Designing a minibinder against L-ectoine synthase

The most distinctive residue of this site is a phenylalanine in a loop near the C-terminus of the target, L-ectoine synthase from Gammaproteobacteria. The starting design, an 83-residue minibinder, lays its first helix against that ring, pairs its first strand with a target strand, and also meets the target's N-terminal tail. Every structure and binding effect described here is computed, not measured.

Target sequence: MTLLLLSAAISAAPINLEQMVAPSDLDNIKVVPLTSNQDASQFLIYVKKSVPLHIHKEHSEMVYIVDGEGQMQLGDKTFTIKKGDFVKIDENTPHGVKVTSSQPLKVLSTQTPEYFGKDKHRVDNHE

Starting binder: DPFAYLDDYLDRLADFEEIGPQAKQAKKLLKKIAKELNLDLRPKGYKLPQDGTLIISLKDAKSGNKYVFTISADAKKAAFEKV

Structure prediction before any mutation:
Amino acid sequence: MTLLLLSAAISAAPINLEQMVAPSDLDNIKVVPLTSNQDASQFLIYVKKSVPLHIHKEHSEMVYIVDGEGQMQLGDKTFTIKKGDFVKIDENTPHGVKVTSSQPLKVLSTQTPEYFGKDKHRVDNHE
Amino acid sequence: DPFAYLDDYLDRLADFEEIGPQAKQAKKLLKKIAKELNLDLRPKGYKLPQDGTLIISLKDAKSGNKYVFTISADAKKAAFEKV
């Protein structure tokens, strides 16, 4: 292991979400972390099939569709989401997605406050 | 545990496949740095650029000084820098 003094300025380069590629072995959902601090976390999420209906009890979420298309449930409403769409998901709001495009849905997700993947609660938990 | 904040944060990050190797090594190195420099390092956030470099922002709770820790994707190169 080599400990070097490096400038953090190199890390400021933009991340091109359109150029990021889904894993070749994608089964359904892959969450790729991007940035995080105490105020918010950002992830690039790939969905091949679906996201089961769930809520976040202590986080709100903003979603931007980078690529793909799907049918989203948000609360009691259902609508199509596609490239360019932005959706705000408040705390305790049931939401889920069924992918309808041949390519995976690619989504920029922002969670507030900082999110480590632990505040995802299935709404139809029958087990 | 004098490193509870570091352990908790980096263990949680290690659950992400893309961060796991770097987070494990970052935990080892940051504990060593904190011990040698008598710091109480508290992580404040991270960035994961496309090349897989993990960049962790930290604050020393004793002084309020801010630091950045950077570790390469293969975990072979690291840096610790006061901001």

Each mutant is made from the best design so far and compared with it. The first combines Y9W and I55K. Binder Y9, in helix 1, hydrogen bonds to target E114 and rests against E114 and F116, while I55, in strand 2, grazes target S11. Due to these changes, the predicted interaction is undermined. W9 still meets F116 but loses E114, and K55 only skims target I10 and S11. Losing E114 is a plausible cause, though K55 may contribute.

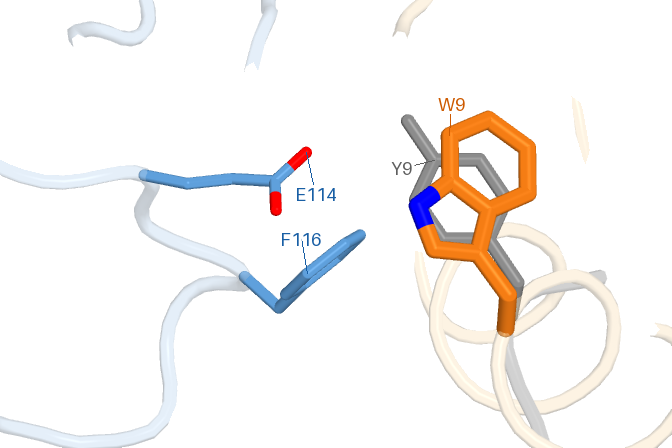
Y9W beside target E114 and F116, with the old side chain in gray, the new one in orange and target residues in blue. Throughout, dashed lines are the polar contacts of just the one model drawn; the description keeps to bonds found in a majority of the models.

Next come Y46T and A78W. Binder Y46, in strand 1, lies against target P33, T35 and S36 and shares a backbone hydrogen bond with S36. A78, in strand 4, pairs with the backbone of target T2 and L4. Evaluated for its effect on binding, the pair gets a strongly unfavorable prediction. The binder can no longer be placed reliably, so there are no contacts to show which change is responsible.

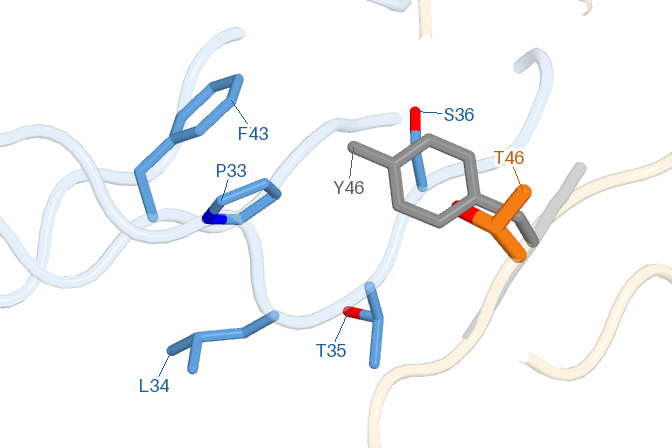
Y46T with target P33, T35, S36 and F43.

Y9F and R12Y alter two helix 1 residues that lean on target F116, with Y9 also bonding to target E114. These substitutions greatly reduce predicted affinity. F9 holds no consistent contact, though Y12 stays on F116 and binder F3 joins it. Binder L13, F16 and I19 lose target F116, F43 and P33, respectively, which suggests that this whole stretch has shifted.

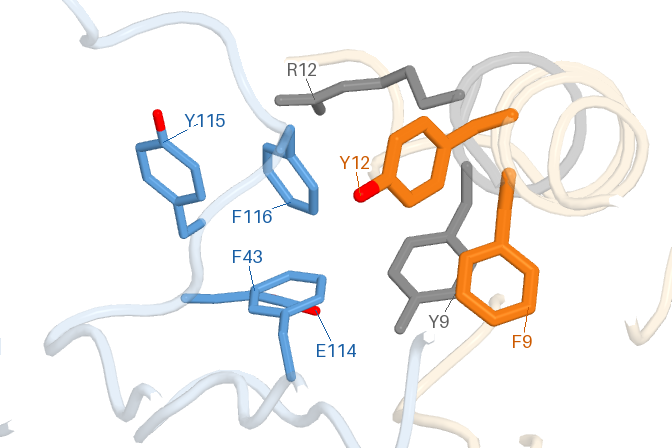
R12Y and Y9F with target F43, E114, Y115 and F116.

Y9V with A78Y changes the binder's contact with target E114 and F116, along with the alanine paired to the target's tail. Due to the two changes, the modelled interaction is severely undermined, and no dependable bound arrangement emerges. Valine is probably too short to do the tyrosine's job, but the added bulk at 78 could matter too.

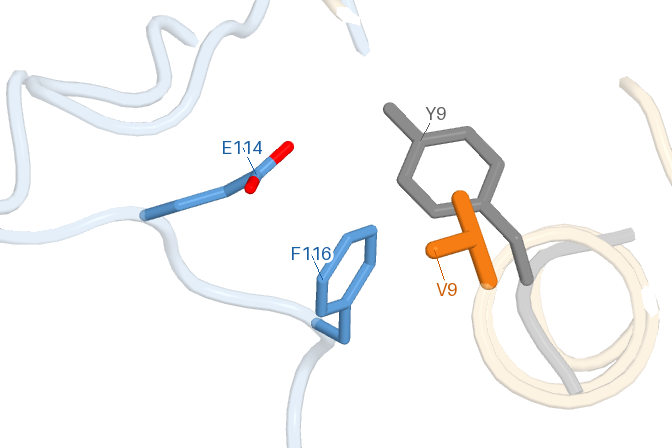
Y9V with target E114 and F116.

A78S alone adds a hydroxyl to the residue whose backbone bonds to target T2 and L4. The computed call on binding is neutral, and the starting design is kept. S78 has no lasting contact with the target, so that pairing with the tail seems to contribute little.

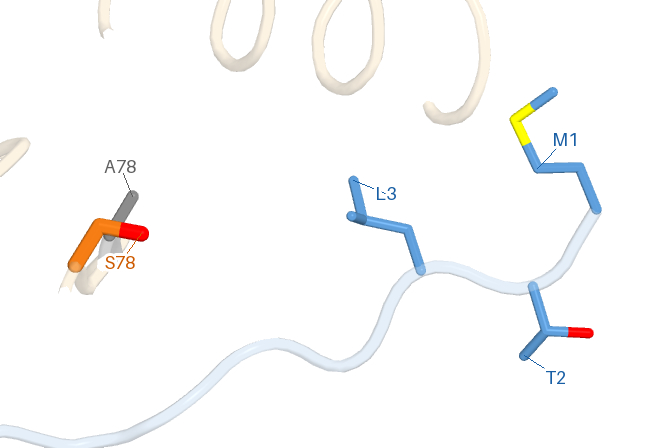
A78S with target M1, T2 and L3.

Y46R replaces the ring lying on target P33, T35 and S36 with a long, positive side chain. The substitution sharply reduces predicted affinity. R46 keeps the S36 backbone bond and adds a salt bridge to target E114 and hydrogen bonds to S36 and the Y115 backbone, but it leaves P33 and T35. Binder F16 moves from P33 toward target Y115 and G117, binder F80 bonds to target L4, and binder L13 and E17 lose target F116 and K30, respectively. The new contacts apparently cannot repay the lost packing around P33.

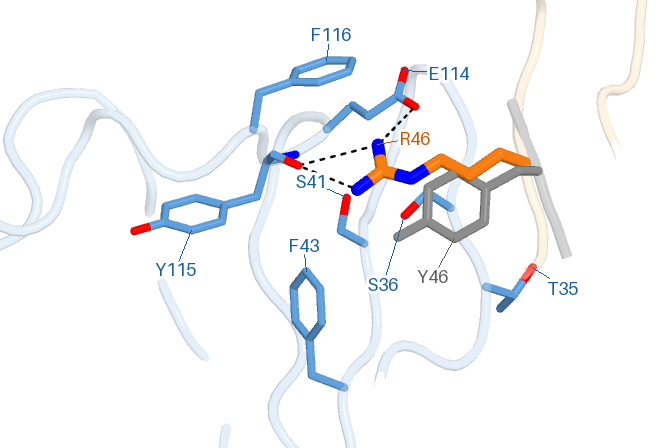
Y46R with target T35, S36, E114 and Y115.

A75L enlarges a binder loop residue that just brushes target M1. Due to A75L, the predicted interaction is reinforced, and this becomes the best design so far. L75 still only brushes M1, and binder L13 slips off target F116, so the contacts do not explain the gain. The change is carried forward.

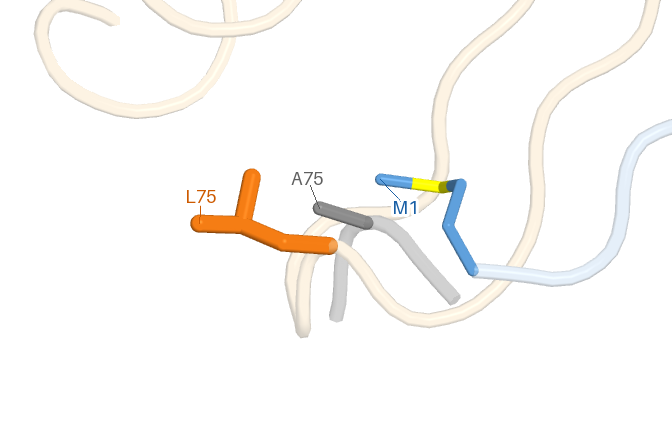
A75L with target M1.

On that background come L29V and K47V. Binder L29, in helix 2, sits against target M1, and K47, in strand 1, against target T35. The predicted effect on binding is neutral, and neither is kept. V29 grazes target L3, and V47 lightly meets target A12, L34 and T35. The backbone of binder Y46 gains a hydrogen bond to T35 and binder I71 reaches M1, perhaps offsetting what the shorter side chains give up.

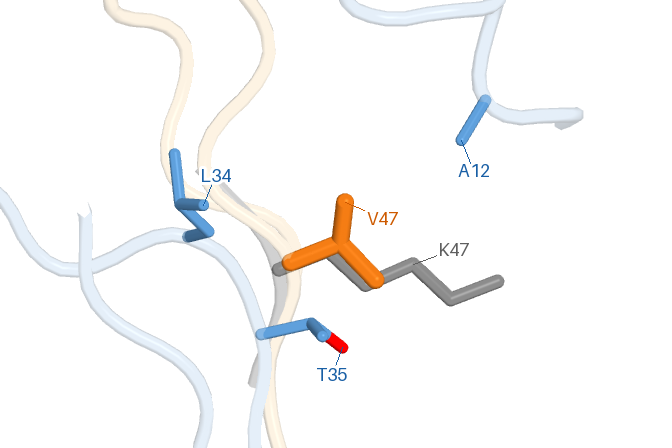
K47V with target A12, L34 and T35.

Y9F, now on its own, removes just the hydroxyl from the tyrosine that contacts target E114 and F116. The substitution greatly reduces predicted affinity. F9 keeps F116 but loses E114, while binder E18 leaves target P33 and binder I71 picks up target M1. This is good evidence that the hydroxyl's bond to E114 matters, and it fits the tryptophan and valine mutants, which also lack that group.

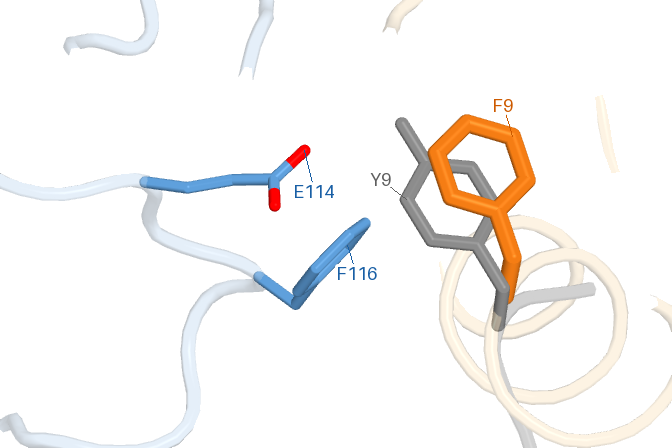
Y9F with target E114 and F116.

L75V shortens the loop residue at the edge of target M1. The modelled interaction is undisturbed by it, and leucine stays. V75 touches M1 just as lightly, and binder L13 returns to target F116. Either branched hydrophobic residue seems acceptable here.

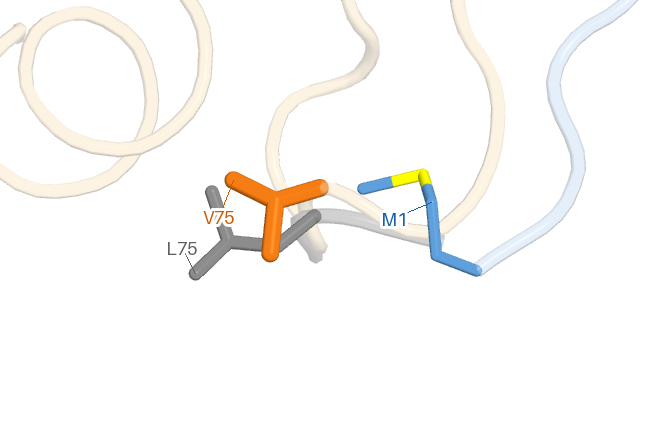
L75V with target M1.

R12F puts a ring in place of the helix 1 arginine that lies along target F116. The computed call on binding is strongly unfavorable. F12 does contact F116, but binder F16 loses it, Y9 stops packing against target E114, and binder D15 loses a salt bridge to target K118. Binder F16 and E18 gain target V31 and V32, respectively. A rigid ring probably displaces neighbors that a flexible chain accommodates, as may also have happened with R12Y.

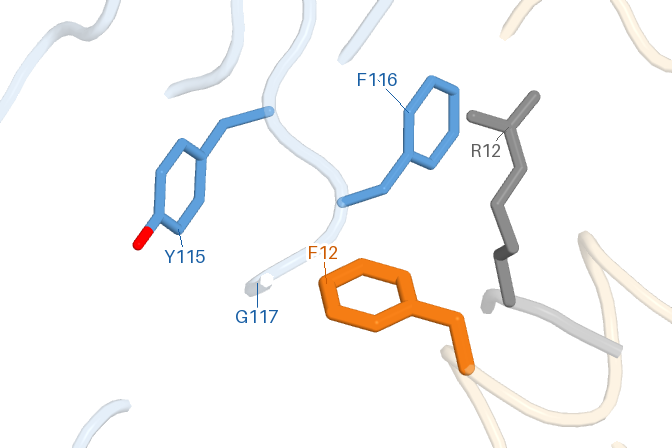
R12F with target Y115, F116 and G117.

Y46K and A79S change the tyrosine over target P33, T35 and S36 and a strand 4 alanine that now only skims target L3 and L4. Together they reduce predicted affinity by a wide margin, leaving the binder's position uncertain. Given Y46R, loss of the ring is the likelier cause, although A79S is not tested separately.

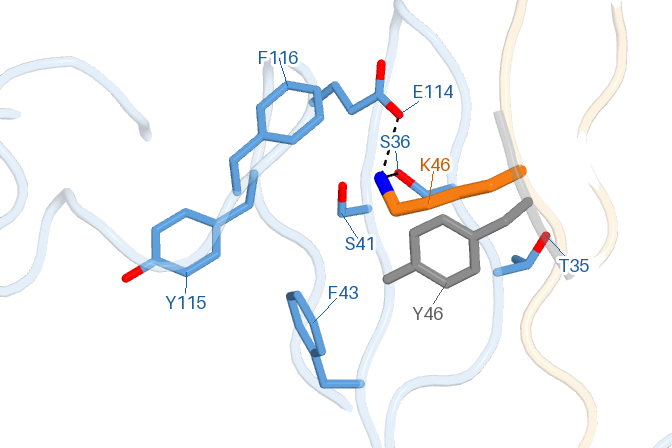
Y46K with target T35, S36, F43 and E114.

Y9K and R12T replace two of the binder's contacts with target F116, including its hydrogen bond donor to target E114. Due to this pair, the predicted interaction is badly undermined. No trustworthy complex is available to inspect. Lysine could in principle pair with E114, but that seemingly does not make up for removing a ring and shortening residue 12.

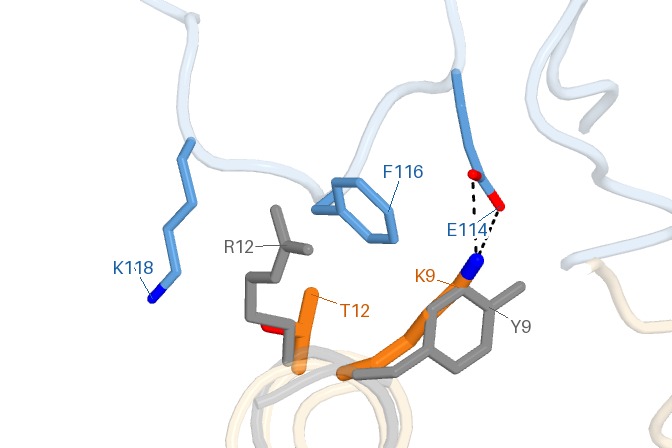
Y9K and R12T with target E114, F116 and K118.

K76R swaps one positive residue for another in a binder loop that, in the best design so far, hardly reaches target M1 and T2. The prediction for binding comes out neutral, and lysine is retained. R76 makes a backbone hydrogen bond with T2, again suggesting that pairing with the tip of the tail counts for little.

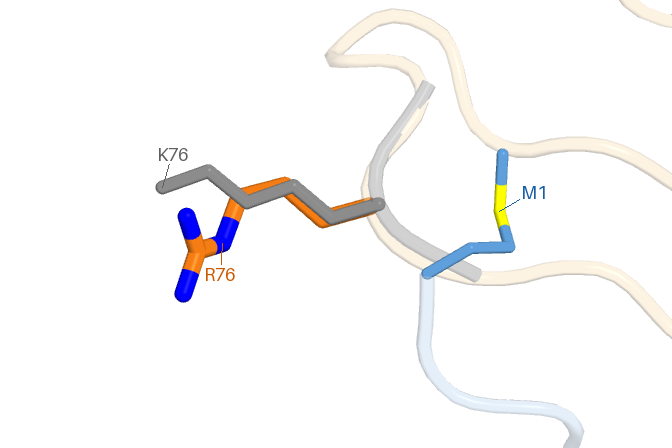
K76R with target M1.

F16L changes the binder loop residue nestled among target P33, F43 and F116. The substitution is neutral with respect to predicted affinity and is not adopted. L16 gives up P33 but keeps both phenylalanines, so a sizeable hydrophobic side chain appears sufficient even without a ring.

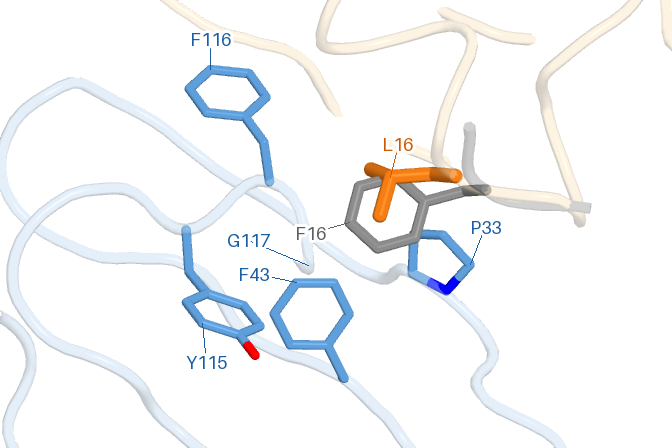
F16L with target P33, F43 and F116.

R12K and K47F change the arginine on target F116 and the lysine on target T35. Due to these changes, the predicted interaction is reinforced, and both join L75 in the best design so far. K12 stays on F116, while F47 reaches target I15. Binder L13 regains F116, and the Y46 backbone bonds to T35. Plausibly lysine preserves the flexible fit while phenylalanine finds a hydrophobic partner, but neither change can be credited alone.

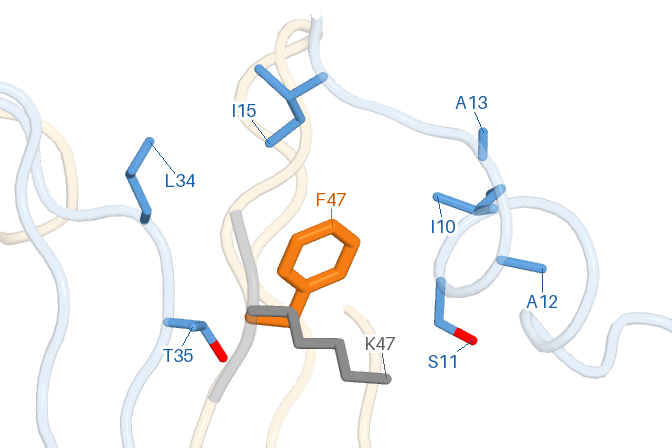
K47F with target A12, A13, I15, L34 and T35.

Y46R and L48K put positive charges at two strand 1 positions that both cover target P33 and bond to the backbone of target S36 and L34, respectively. The computed verdict on binding is strongly unfavorable, with no well-defined placement for the binder. Charged groups probably suit this nonpolar patch poorly, in line with Y46R alone.

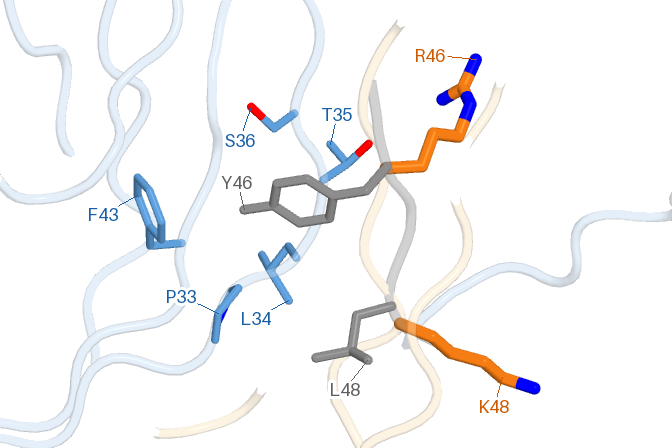
Y46R and L48K with target P33, L34, T35, S36 and F43.

K44Q and F47Y are also in strand 1, where K44 grazes target S36, N37 and Q38 and F47 rests on target I15. The substitutions leave predicted affinity about the same and are not kept. Q44 makes the same faint contacts. Y47 retains I15, adds target A12 and hydrogen bonds to the backbone of target A13, while binder L13 and I55 lose target F116 and I10, respectively. The gains and losses may simply cancel.

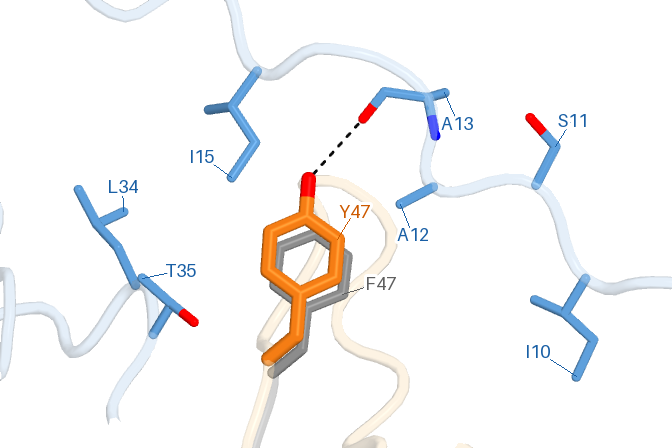
F47Y with target I10, A12, A13 and I15.

The best design overall carries R12K, K47F and A75L. It is predicted to bind far better than the start, and its interface is modelled with confidence.

Final binder: DPFAYLDDYLDKLADFEEIGPQAKQAKKLLKKIAKELNLDLRPKGYFLPQDGTLIISLKDAKSGNKYVFTISADLKKAAFEKV

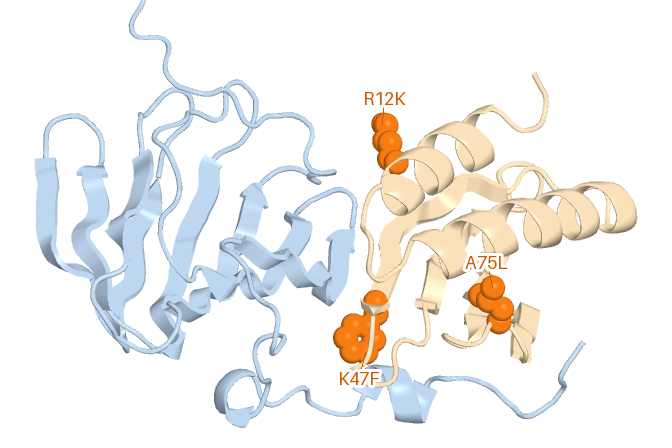
The final complex, with the target in pale blue, the binder in pale orange and the side chains from R12K, K47F and A75L as orange spheres.

The predictions favor a binder that holds two neighboring patches. At the target's E114 and F116 loop, they favor tyrosine at binder position 9, supplying both a ring and a hydroxyl, a flexible lysine or arginine at 12, and phenylalanine or leucine at 16. Along the target strand from P33 to S36, they favor backbone pairing with tyrosine at 46 and, less certainly, leucine at 48. An aromatic residue at 47 can reach target I15, though its benefit is seen only alongside K12.

Around these patches, binder D15 pairs with target K118 and binder E17 and E18 with target K30, but those positions are untested. Leucine or valine is favored at 75 for reasons the contacts leave open, and conservative changes at 76 and 78 make little predicted difference. What the predictions say to avoid is losing the tyrosine hydroxyl at 9, placing a ring at 12, or trading the ring at 46 for a positive side chain, even one that makes more hydrogen bonds.